# Reshaping an antibody interface, swap by swap

The target is a YCII-related domain-containing protein from Pseudomonadota.

Target sequence: MQFLCACYYDLDAFARFQPEDFKKLGEICAPHDARLKASGKVSLIGSLSLPNDFRTLRAQKNGAVTDEPGPYEQTRQPFGAFFIVEAENMDEAVRIARLHPGTHLGDMMAGGIEIRPIESLERL

Starting antibody Fv, with VH and VL each numbered sequentially: VH: EVQLVQSGAEVKKPGESLKISCKGSGYTKTLSWIGWVRQMPGKGLEWMGIITSYDGKARYSPSFQGQVTISADKSITTAYLQWSSLKASDTAMYYCARRIREYDEILLHWGQGTLVTVSS VL: DIVMTQTPLSSPVTLGQPASISCRSSQSVQSALFVIKIYWLQQRPGQPPRLLIYEISKRHSGVPDRFSGSGAGTDFTLKISRVEAEDVGVYYCMQELFGHITFGGGTKVEIK

Every structure and outcome here is a model's prediction, not an experimental measurement.

## 1. VL H100Y

VL His100, in CDR-L3, hydrogen-bonds to the backbone of target Phe14 and rests against target Phe22. Is the H100Y variant going to bind worse? Yes, it is predicted to.

Tyrosine keeps the Phe22 contact and reaches target Pro19, but the hydrogen bond disappears. The extra surface apparently doesn't repay that loss.

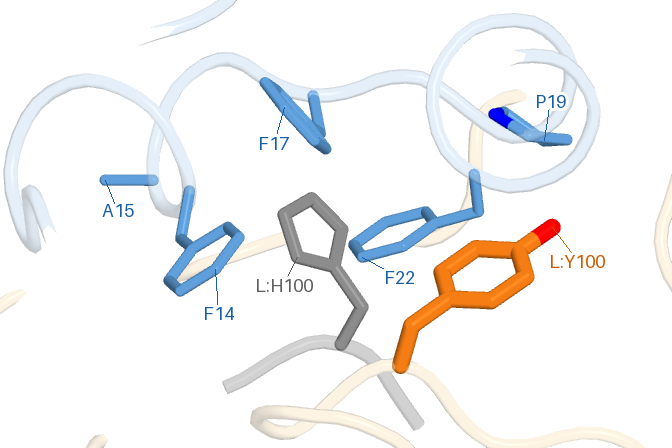
VL H100Y, with the old side chain gray, the new one orange, and target residues including Phe14, Pro19 and Phe22 blue. In every panel, a dashed line is a polar contact in that particular model; the text counts only contacts that most of the models share.

## 2. VL L97P + F98Y

VL Leu97 touches target Phe22, while VL Phe98 nestles against target Tyr9, Phe14 and Leu50. Is L97P + F98Y a good idea or a bad one? Bad: predicted binding drops sharply.

Proline loses hold of the target, and tyrosine gives up Tyr9. Proline may distort the loop, or the added hydroxyl may suit this greasy patch poorly.

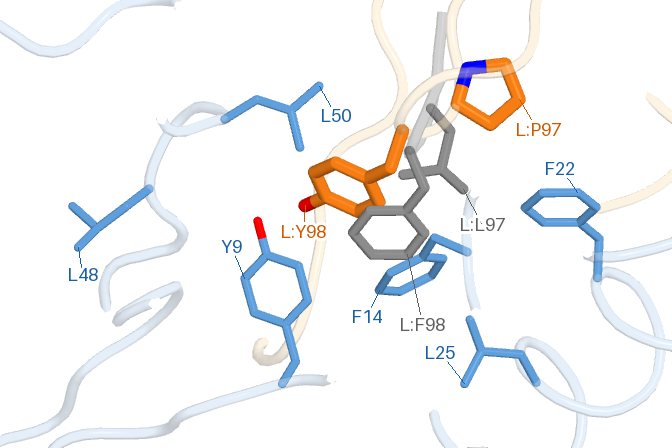
VL L97P + F98Y beside target Tyr9, Phe14, Phe22 and Leu50.

## 3. VL L97V

What's the verdict on L97V alone, which shortens the VL leucine lying against target Phe22? Unfavorable, with weaker binding predicted.

Valine still touches Phe22, so the contacts don't explain the decline. Perhaps leucine's longer reach gives a snugger fit.

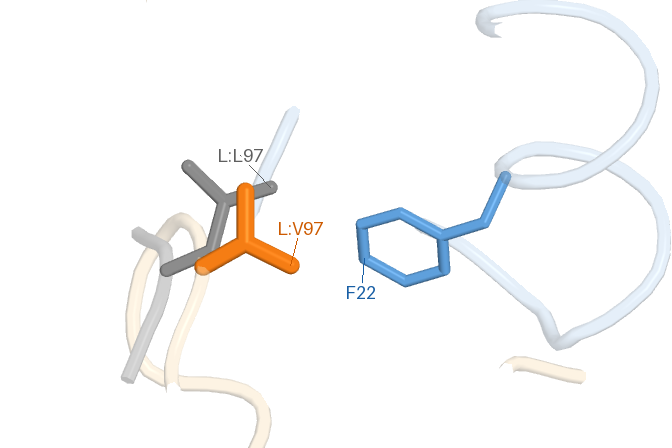
VL L97V next to target Phe22.

## 4. VL F34Y + V35T + H100Y

In CDR-L1, VL Phe34 touches target Leu25 and Cys29, and its backbone hydrogen-bonds to target Ser47, which VL Val35 also contacts. VL His100 meets target Phe14 and Phe22. Should we expect F34Y + V35T + H100Y to boost binding? Yes, a boost is predicted, making this the best design so far.

VL Tyr34 keeps the hydrophobic contacts. It and VL Ser31 lose their backbone bonds to Ser47, but VL Thr35 now bonds there through both backbone and side chain. VL Tyr100 again touches target Pro19 and Phe22. Since H100Y alone hurts, the benefit probably involves the CDR-L1 pair. All three swaps carry forward.

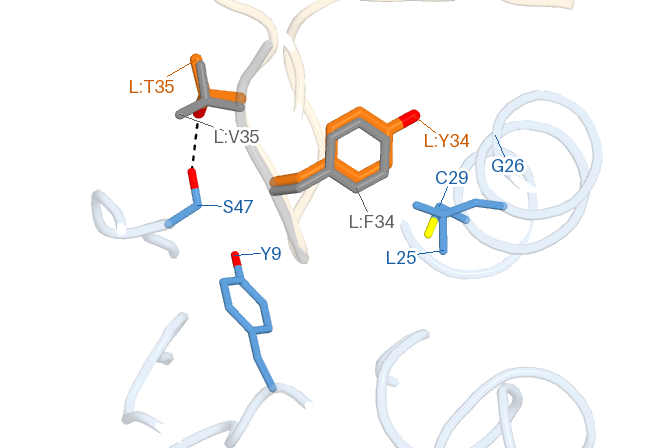
VL F34Y + V35T with target Leu25, Cys29 and Ser47.

## 5. VL Q27F + L33E + T35N

VL Gln27 grazes target Phe22, Lys23 and Gly26. VL Leu33 sits among target Tyr9, Cys29, His100 and Leu105, and VL Thr35 bonds to target Ser47. Will Q27F + L33E + T35N bind worse? Yes, far worse in the prediction.

Phenylalanine settles against Phe22, but glutamate loses Cys29, Leu105 and a backbone bond to Tyr9, while asparagine only brushes Ser47. Putting a charge in a hydrophobic pocket is a likely cost, though it isn't tested alone.

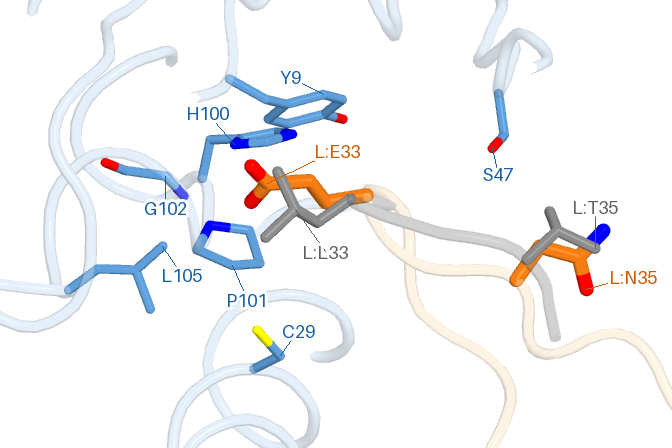
VL L33E + T35N among target Tyr9, Cys29, Ser47, His100 and Leu105.

## 6. VH Y54W

VH Tyr54, in CDR-H2, leans on target Leu11. So, Y54W: good idea or bad? Good, because predicted affinity rises, and the swap joins the best design so far.

Tryptophan keeps Leu11, adds target Leu50 and bonds through its backbone to target Arg76. The larger ring plausibly covers more hydrophobic surface. Distant changes may also help: VL Asp1 and Gln27 gain hydrogen bonds to the target's backbone.

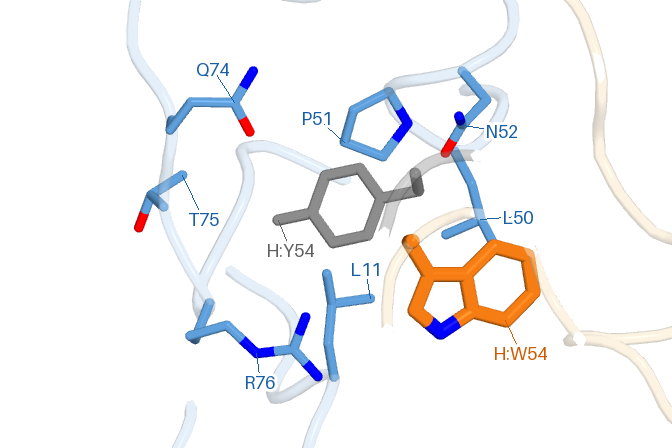
VH Y54W near target Leu11, Leu50, Asn52 and Arg76.

## 7. VL Q27E

VL Gln27 now hydrogen-bonds to the backbone of target Phe22. What's the verdict on Q27E? Unfavorable: modelled binding weakens.

Glutamate merely skims target Lys23 and Gly26, and VL Asp1 lets go of target Pro19. Glutamine's amide can donate a hydrogen bond to a backbone carbonyl and a carboxylate cannot, which likely accounts for the loss.

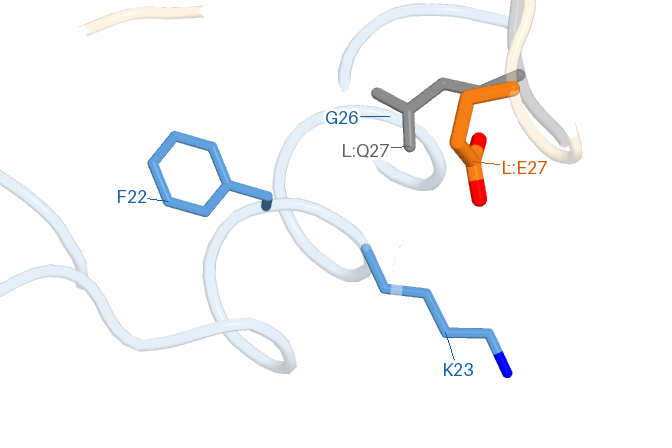
VL Q27E beside target Phe22, Lys23 and Gly26.

## 8. VH R99I + VL F98L + VL Y100N

VH Arg99 forms a salt bridge with target Asp53. VL Phe98 contacts target Tyr9, Phe14, Phe22 and Leu50, and VL Tyr100 covers target Pro19 and Phe22. Should R99I + F98L + Y100N boost binding? No, expect a steep decline.

Isoleucine has no lasting contact, leucine loses Phe22 and asparagine loses Pro19. Removing a charge pair and two aromatic rings probably costs both attraction and fit, in unknown shares.

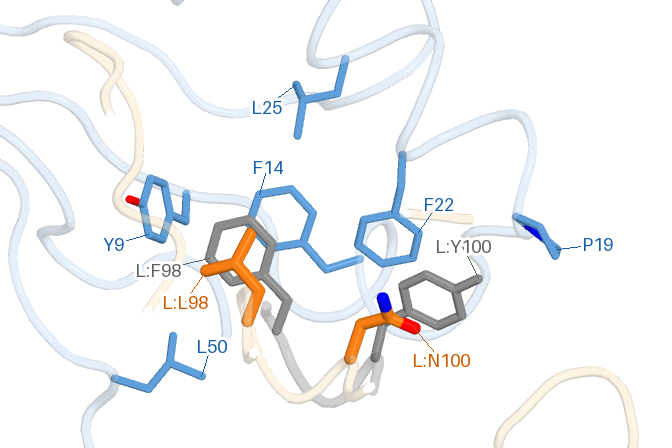
VL F98L + Y100N with target Tyr9, Phe14, Pro19, Phe22 and Leu50.

## 9. VH T30F + R59I

VH Thr30 touches target Pro69, and VH Arg59 touches target Ala15. Is T30F + R59I going to bind worse? Yes, according to the prediction.

Phenylalanine lies against target Arg55 instead, and isoleucine finds no stable partner. VH Trp54 also loses its bond to target Arg76, suggesting that the fit shifts beyond the swapped sites.

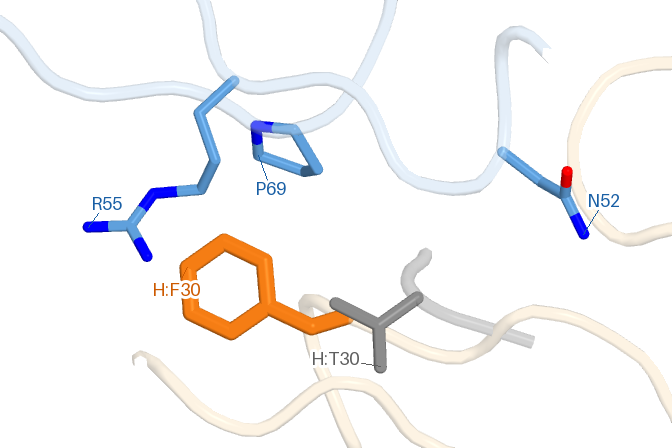
VH T30F near target Asn52, Arg55 and Pro69.

## 10. VH S32D + VL Y34H + VL T35N

VH Ser32 just brushes target Asp53. VL Tyr34 contacts target Leu25 and Cys29, and VL Thr35 bonds to target Ser47. Is S32D + Y34H + T35N a good idea or a bad one? Bad, as computed binding falls.

Aspartate bonds to target Asn52 but puts negative charge beside Asp53. Histidine loses Cys29, and asparagine again forfeits the Ser47 bonds. Any of these could contribute.

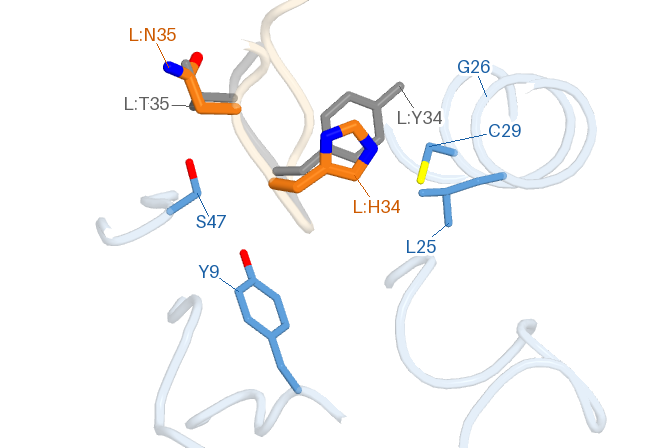
VL Y34H + T35N beside target Leu25, Cys29 and Ser47.

## 11. VL L33F + G99Y

VL Leu33 occupies the pocket lined by target Tyr9, Cys29, His100 and Leu105, while VL Gly99 has no regular partner. What's the verdict on L33F + G99Y? Favorable: predicted binding strengthens, and both swaps enter the best design so far.

Phenylalanine keeps the backbone bond to Tyr9 and trades target His100 for target Cys7, Phe14, Leu25, Pro101, Gly102 and Met109. Tyrosine reaches target Leu50 and Asn52, while VH Trp54 gives up Leu50 and its bond to target Arg76. Fuller packing is the likely benefit, though neither swap can claim it alone.

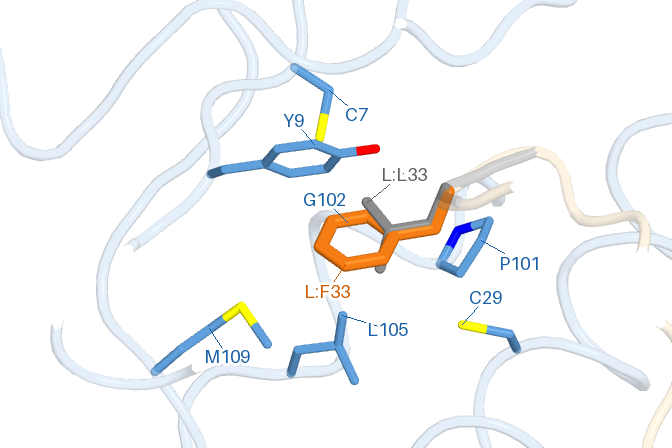
VL L33F among target Cys7, Tyr9, Cys29, Leu105 and Met109.

## 12. VH L31N

VH Leu31 now rests against target Asn52 and Pro69. Should we expect L31N to boost binding? No, essentially no change is predicted, so leucine stays.

Asparagine keeps both contacts, and VH Ser53 gains a hydrogen bond to Asn52. The site seems to accept either a polar or a greasy side chain of this size.

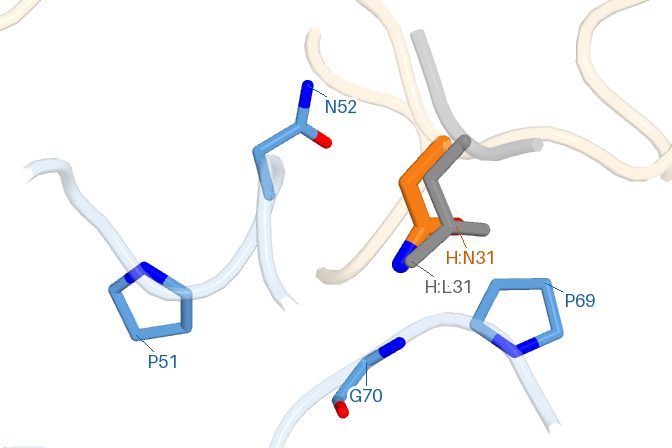
VH L31N next to target Asn52 and Pro69.

## 13. VH R59Y

VH Arg59 now sits near another positive charge, target Arg76. Will R59Y bind worse? No, it is predicted to bind about equally, and arginine stays.

Tyrosine removes the like-charge pairing, hydrogen-bonds to Arg76 and touches target Ala15. However, VH Ser32 and Trp54 lose their backbone bonds to target Asn52, so gains and losses may cancel.

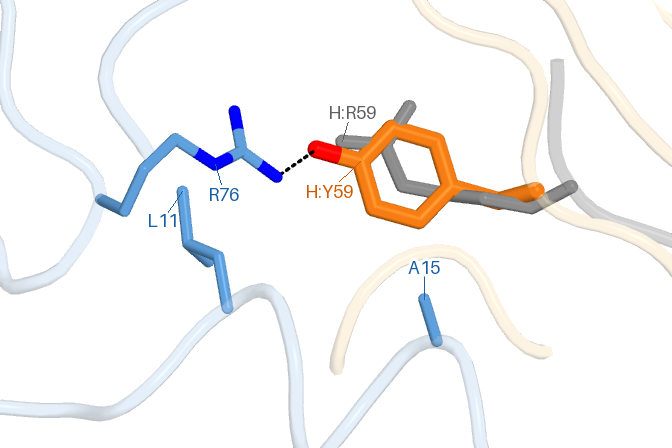
VH R59Y with target Leu11, Ala15 and Arg76.

## 14. VH R99N + VL S31G

VH Arg99 pairs with target Asp53, and VL Ser31 hydrogen-bonds to target Asp33. How about R99N + S31G, good idea or bad? Bad: predicted binding plunges.

Asparagine holds no target residue, and glycine only grazes target Asp33 and Ser47. Each aspartate loses a partner, which probably explains the drop. Both variants that replace VH Arg99 fare very poorly, though neither isolates it.

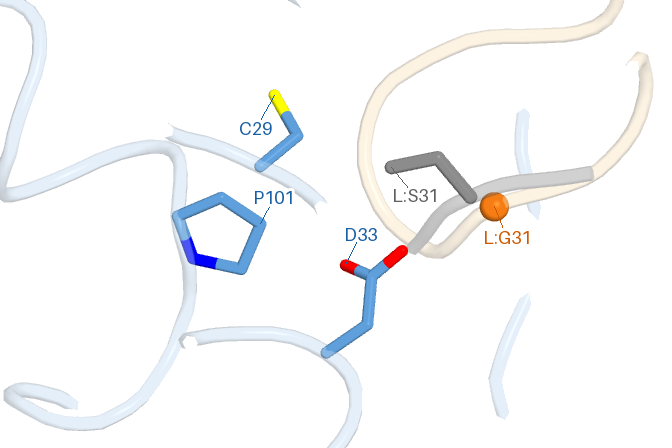
VL S31G near target Cys29, Asp33 and Pro101.

## What this target wants

The best design overall is variant 11, predicted to bind far better than the start. It carries VH Y54W and VL L33F + F34Y + V35T + G99Y + H100Y.

Final sequence: VH: EVQLVQSGAEVKKPGESLKISCKGSGYTKTLSWIGWVRQMPGKGLEWMGIITSWDGKARYSPSFQGQVTISADKSITTAYLQWSSLKASDTAMYYCARRIREYDEILLHWGQGTLVTVSS VL: DIVMTQTPLSSPVTLGQPASISCRSSQSVQSAFYTIKIYWLQQRPGQPPRLLIYEISKRHSGVPDRFSGSGAGTDFTLKISRVEAEDVGVYYCMQELFYYITFGGGTKVEIK

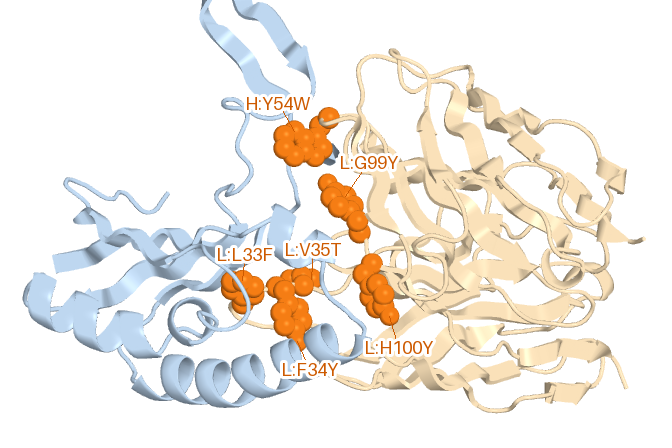
The final complex, with the target pale blue, the binder pale orange and side chains that differ from the start as orange spheres.

The predictions favor large hydrophobic side chains in the target's greasy patches. VL Phe33 fills the pocket around target Tyr9 and Cys29, with VL Tyr34 alongside. VL Leu97, Phe98 and Tyr99 together cover target Phe14, Phe22 and Leu50. VH Trp54, against target Leu11, is the only improvement shown by a lone swap.

They also favor matched polar partners: hydroxyls at VL 31 and 35 for target Asp33 and Ser47, glutamine at VL 27 for the backbone of target Phe22, and arginine at VH 99 for target Asp53. VH 31 and 59 look more tolerant, accepting asparagine and tyrosine respectively.

The predictions argue against acidic residues at VL 27, VL 33 and VH 32, against shrinking VL Leu97 or Phe98, and against asparagine at VL 35, although much of that evidence comes from combined swaps. VL H100Y is disfavored alone and may simply be a passenger in the final design.